Interviewer: The target is acetolactate synthase from Rhodobacterales, possibly a single domain of it: MKRALIAGAAIWAAPLAAAEIKAPSGQVVTLYEVVLEDETRMARFLFLAPGIAVTEEAGLSYGEVQADFPWLCEGVILPALSANAWSAAEVVIAMSDREVAFGERDSTATQFFEVFRIDEGTCVWAGF

The starting design is a 67-residue minibinder: MTVAELEAEGVVLQRGQPGDGVVQVAAYSPEYNLDAYKTAPVKDGEDEDEVFEKAANKAWEEIKRRA

A model of the two together, with the target as the first chain:
């Protein structure tokens, strides 16, 4: 009998059962991938965000969801890092209207990105 | 460098499409296992593809600095 141990492999420690998160914009997002990079101390959180899809009449704009990014960073991501004992100095948040795996390209997807630096338990916009 | 030249260097580029005169770049280098992100406004009269290309080069420069 082997002990099944769950290492700190990334995403399985997160609430992965397709947990839906309702952000301040009103959109619902689902975390589908977390990629931790120990050397760079970067944590990448990839969210499926169907509401940003460009359709004939609908599609939340970047401006409409912009405030969701810091809210996710401080309200969802920092607690998830703490709960899993993960260390990161920077957080990348991607919103995509379809799941795009890290390191892959899908030119048909609508994607929005933001990067934050973690400073004393807060997310500071790392700035474009 | 052009986008084609960046891709020839092995850089994987994703373009964020927020609209409203803004373009975003996510650049990833499998060789260095590093990524960088840039957002740039597209001013009236500017070519969005050229703004993307400029931002992609900035992201690649950042990756090379960190490598």

What does the site look like?

Designer: The target's strands present hydrophobic V92, F112, F113 and V115 among charged R44, E90 and E114. Around them lie its helical Y62 and loops carrying F102 and F128. The structures and the changes in binding discussed here are all computed by a model, not measured.

Interviewer: The first mutant has D35->K, in the binder's third strand. How does it fare?

Designer: It is predicted to be damaging relative to the start. The mutation turns a negative charge positive, but neither design can be placed reliably on the target, so there are no contacts to explain the result.

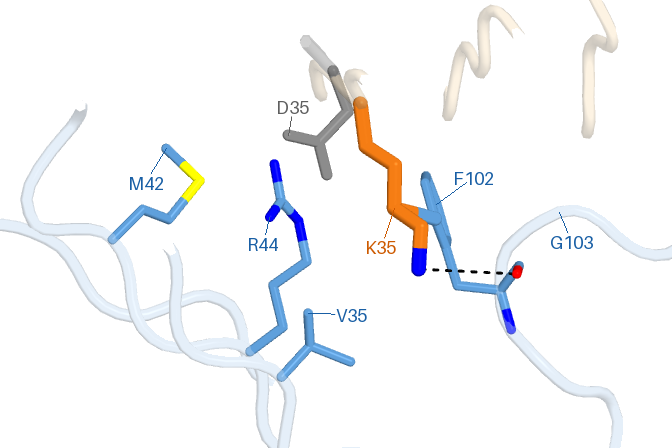
D35->K near target M42, R44 and F102, with the old side chain gray, the new one orange and target residues blue. Only one of the repeated predictions is pictured each time, with dashes for its possible hydrogen bonds; the text counts only contacts that most of the models share.

Interviewer: What about Y37->R, on the same strand?

Designer: That is also predicted to be damaging. An aromatic ring gives way to a flexible, positive side chain. The binder's placement stays uncertain, so I can't point to a lost interaction.

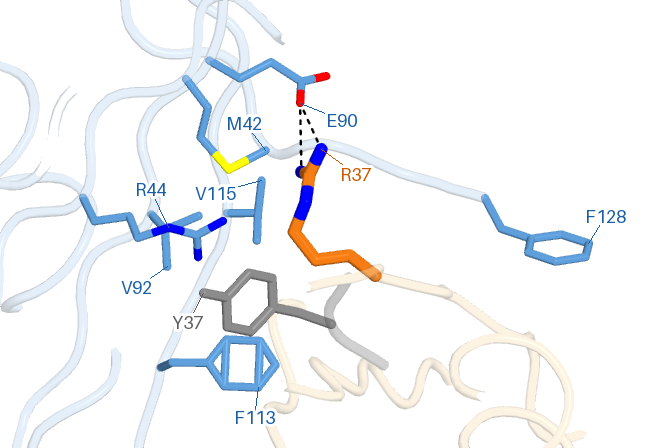
Y37->R with target R44, V92, F113 and V115.

Interviewer: And N33->G, earlier in that strand?

Designer: Glycine is predicted to be tolerated, with essentially no change. Removing the amide side chain leaves the binding arrangement unresolved, and the starting design remains the current lead.

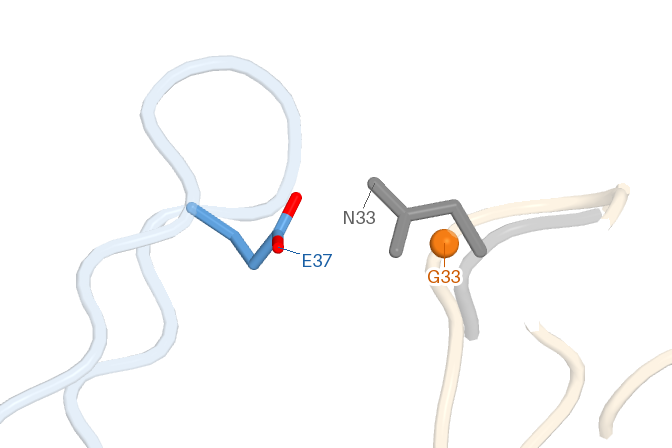
N33->G beside target E37.

Interviewer: Back at binder position 37, what does Y37->N do?

Designer: The prediction is that it's damaging. Again there is no dependable complex to inspect. Since both arginine and the small, neutral asparagine fall short, the ring itself may be useful.

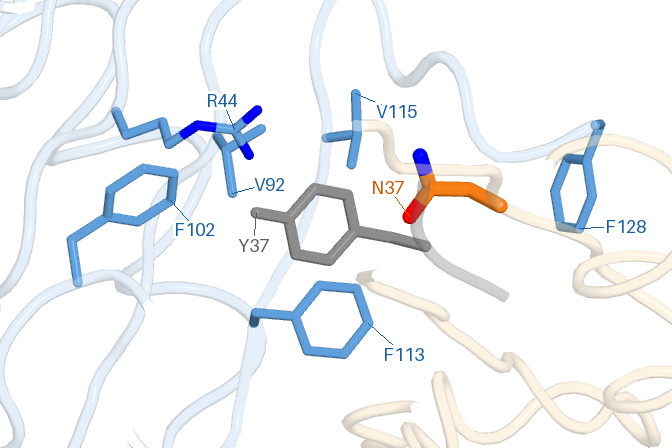
Y37->N with target V92, F102, F113 and V115.

Interviewer: How about V12->I, in the binder's first strand?

Designer: This mutant is predicted to be advantageous and becomes the current lead. The binder now takes a defined position, with its I12 resting against target R105. Isoleucine is one carbon larger than valine, which may help it reach the nonpolar stretch of the arginine side chain.

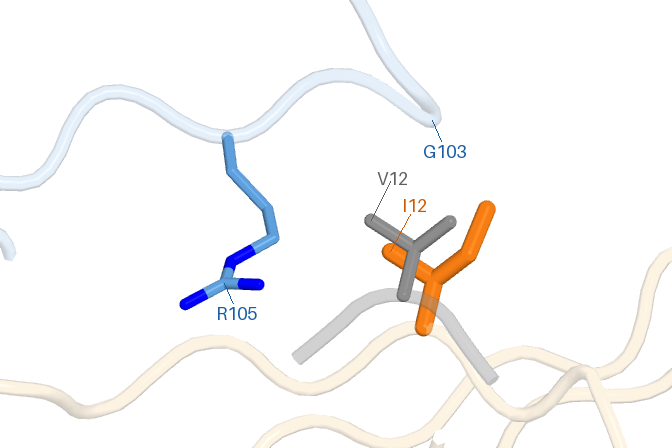
V12->I near target G103 and R105.

Interviewer: With I12 carried forward, what happens with D35->Q?

Designer: Glutamine is predicted to be damaging. In the current lead, binder D35 forms a salt bridge with target R44, whereas the mutant has no reliable placement. A neutral amide can hydrogen-bond but cannot complement arginine's charge. Together with the lysine result, that suggests this position needs an acid.

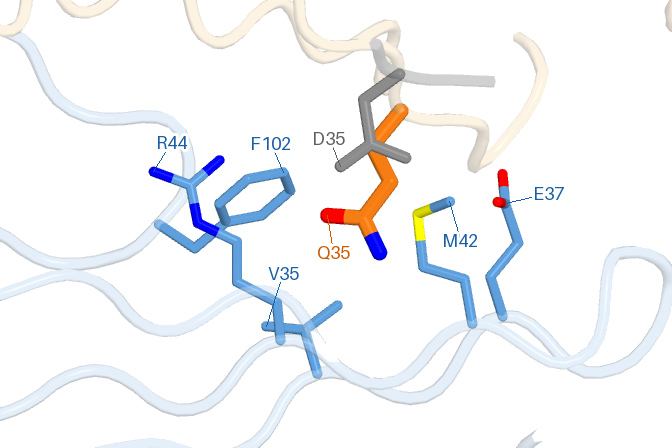
D35->Q with target M42, R44 and F102.

Interviewer: And V25->L, in the binder's second strand?

Designer: It's predicted to be damaging, so valine stays. Binder V25 only grazes target F113, and with leucine the complex becomes uncertain. So faint a contact explains little. Valine branches next to the backbone and generally suits strands better, so the cost might lie in the binder's own fold.

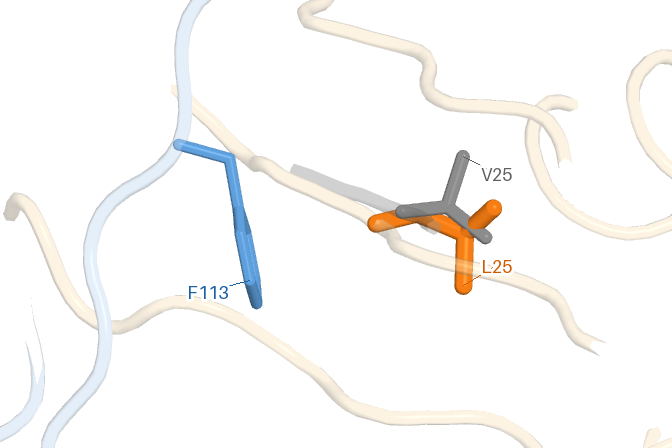
V25->L beside target F113.

Interviewer: The next mutant combines L34->R and A40->V, both in the third strand. What is the outcome?

Designer: The pair is predicted to be strongly advantageous, and both enter the current lead. Binder R34 lies against target T40, as the leucine did, while binder position 40 has no consistent target contact before or after. The contacts therefore don't explain the gain. Arginine might suit an exposed spot and valine might steady the strand, but neither mutation is tested alone, so neither can take the credit.

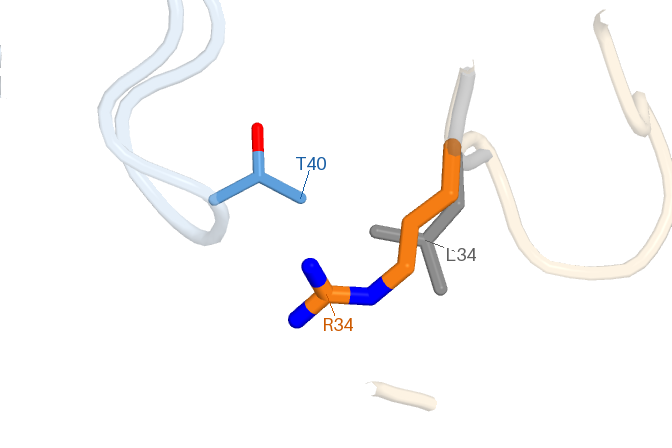
L34->R beside target T40.

Interviewer: What does Q17->K do, in the loop between the binder's first two strands?

Designer: Lysine is predicted to be highly advantageous and is carried forward. Binder Q17 touches target T110 and hydrogen-bonds to the backbone of target Q111 through its side chain and its own backbone. K17 keeps the T110 contact and the backbone pairing, lies along target V54 and F112, and hydrogen-bonds to the backbone of target I52 and L60. Its shape seems apt, a long nonpolar stem ending in an amino group that can donate to carbonyl oxygens.

The interface shifts elsewhere too. Binder D20 gains a hydrogen bond to target S61, and binder V22 and Q24 settle against target Y62. Binder P18 leaves that ring, and binder Q14 loses its bond to the backbone of target E104.

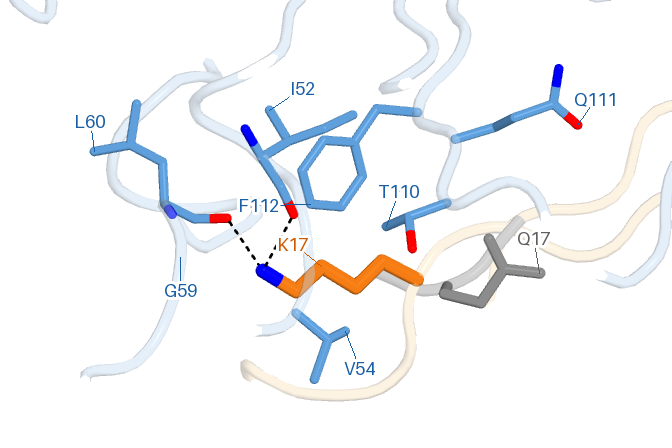
Q17->K among target I52, V54, L60, T110, Q111 and F112.

Interviewer: How does Q24->T fare, in the second strand?

Designer: It is predicted to be severely damaging. Binder Q24 fits against target Y62, F112 and F113, hydrogen-bonding to target E114 and the F113 backbone. With threonine, the binder's position can no longer be trusted. Threonine is polar too, but probably too short to reach those partners.

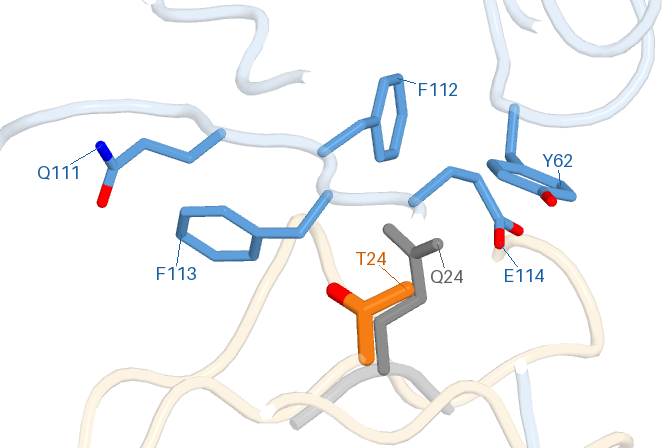
Q24->T with target Y62, F112, F113 and E114.

Interviewer: And T39->I, in the third strand?

Designer: That mutation is predicted to be very damaging. Binder T39 touches target Y62, hydrogen-bonds to target E114 and pairs backbone to backbone with target G127. Isoleucine keeps the pairing and contacts target E114 and W125, but loses the Y62 contact and the side-chain hydrogen bond. Binder Q24 also stops packing against target F113. A greasy group next to a carboxylate is probably a poor exchange for a hydroxyl.

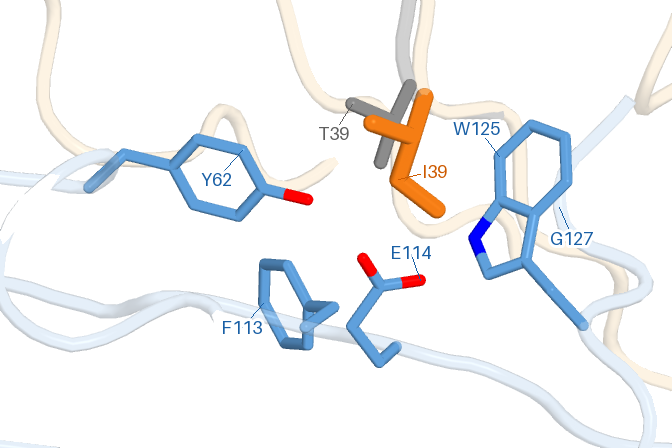
T39->I with target Y62, E114, W125 and G127.

Interviewer: What comes of Y37->V?

Designer: Valine is predicted to be strongly damaging. Binder Y37 covers target V92, F113 and V115. Valine still meets them, and target E114 as well, but presumably fills the patch less fully. Meanwhile binder K17 loses its bonds to target I52 and L60 and its contact with T110. New contacts, from binder I12, Q14 and K17 to target G103, E104 and S107 respectively, apparently don't compensate. Every replacement tried here is consistent with a need for a broad ring.

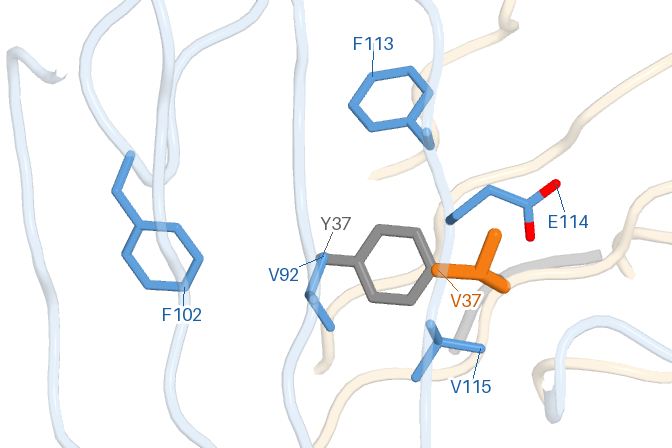
Y37->V with target V92, F113, E114 and V115.

Interviewer: What about V22->A, in the second strand?

Designer: The prediction has it as highly damaging. Binder V22 leans on target Y62, while alanine makes no lasting contact. Binder Q24 also leaves that ring, and binder K17 and D20 lose their hydrogen bonds to target L60 and S61. Binder I12 and Q14 pick up target G103 and E104 instead. I infer that the valine helps seat its neighbors around the target's tyrosine.

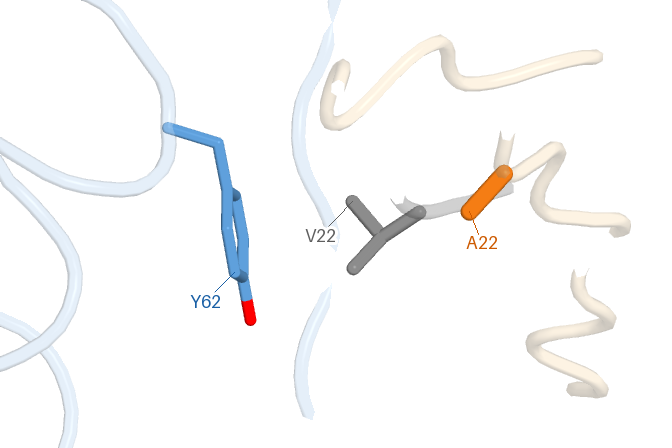
V22->A beside target Y62.

Interviewer: And K38->I, in the third strand?

Designer: Isoleucine there is predicted to be very damaging. Binder K38 runs along target F128 and hydrogen-bonds to its backbone, whereas isoleucine merely brushes target G127 and F128. It seems that a hydrophobic side chain cannot stand in for lysine's reach and polar tip, even beside a phenylalanine.

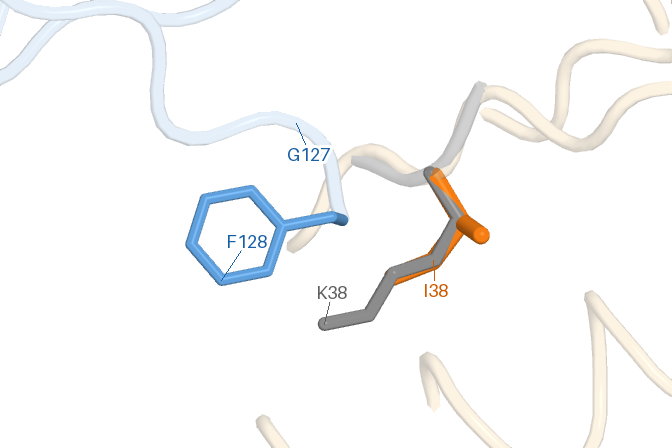
K38->I near target G127 and F128.

Interviewer: How does D35->E compare with the current lead?

Designer: It is predicted to be damaging. Glutamate preserves the salt bridge to target R44 and the contact with F102, and adds packing against target M42 and R44. However, binder Y28 loses touch with target G103. The longer side chain may nudge this edge of the interface, which would make length matter as well as charge.

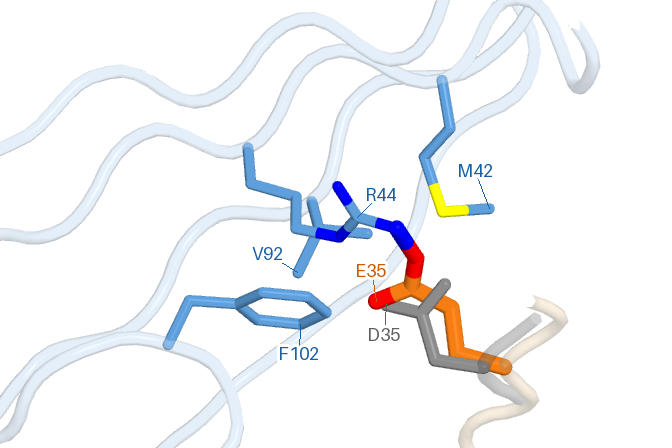
D35->E with target M42, R44 and F102.

Interviewer: What happens with Q24->W?

Designer: Tryptophan is predicted to be severely damaging. The mutant has no dependable placement, so its contacts are unknown. The rigid ring system probably cannot fit between target Y62, F112 and F113 while reproducing glutamine's hydrogen bonds. With threonine also falling short, this position appears to demand a particular size and polarity.

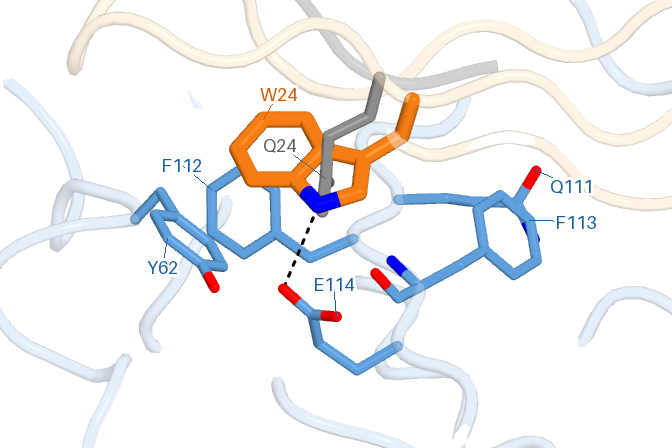
Q24->W with target Y62, F112, F113 and E114.

Interviewer: And T39->N?

Designer: This is predicted to be strongly damaging. Asparagine hydrogen-bonds to target Y62 and E114 and touches F128, but the backbone pairing with target G127 disappears. Binder D20 replaces V22 against target Y62, and binder R34 gains a salt bridge with target E39. Isoleucine keeps the backbone pairing and asparagine keeps the E114 bond, so threonine's merit may be that it supplies both, through a strand-friendly branch and a hydroxyl.

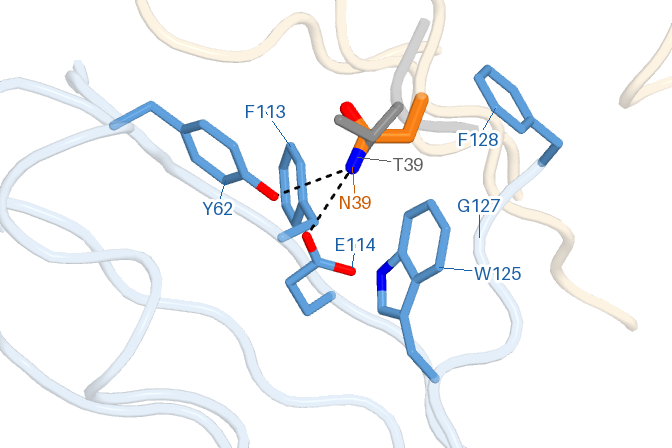
T39->N with target Y62, E114, G127 and F128.

Interviewer: Which design comes out best overall?

Designer: The one carrying V12->I, L34->R, A40->V and Q17->K: MTVAELEAEGVILQRGKPGDGVVQVAAYSPEYNRDAYKTVPVKDGEDEDEVFEKAANKAWEEIKRRA

It is predicted to bind far better than the start, and its interface is modelled with confidence.

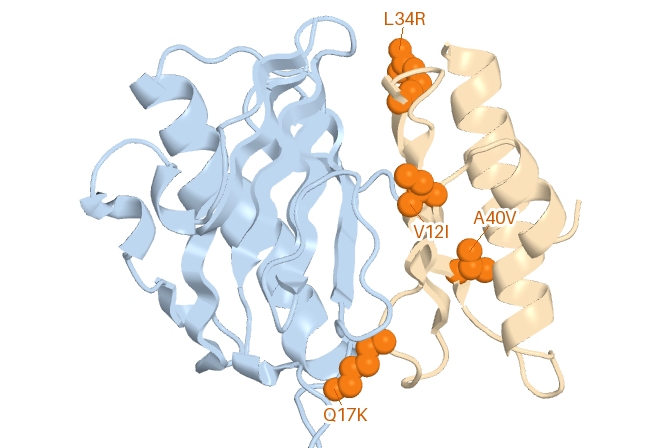
The final complex, with the target pale blue, the binder pale orange and the side chains that differ from the start as orange spheres.

Interviewer: So what does this target want from a binder?

Designer: The predictions favor side chains that combine packing with well-placed hydrogen bonds. On the binder, that means lysine at 17 reaching the backbone of target I52 and L60, glutamine at 24 engaging target F113 and E114, lysine at 38 along target F128, and threonine at 39 linking target E114 and G127. They also favor tyrosine at 37 over the target's V92, F113 and V115, valine at 22 against its Y62, and a short acid at 35 facing its R44.

Binder I12 and the R34 and V40 pair are worth keeping, though their roles are less clear, and only R34 among them contacts the target steadily in the final model. Binder R66 forms a salt bridge with target E90, but no mutant tests it.

The predictions argue against removing or lengthening the acid at binder position 35, shrinking 22, losing the ring at 37, resizing 24, or placing leucine at 25. They also disfavor trading the polar groups at 38 and 39 for hydrophobic bulk, or gaining side-chain bonds at 39 at the expense of backbone pairing.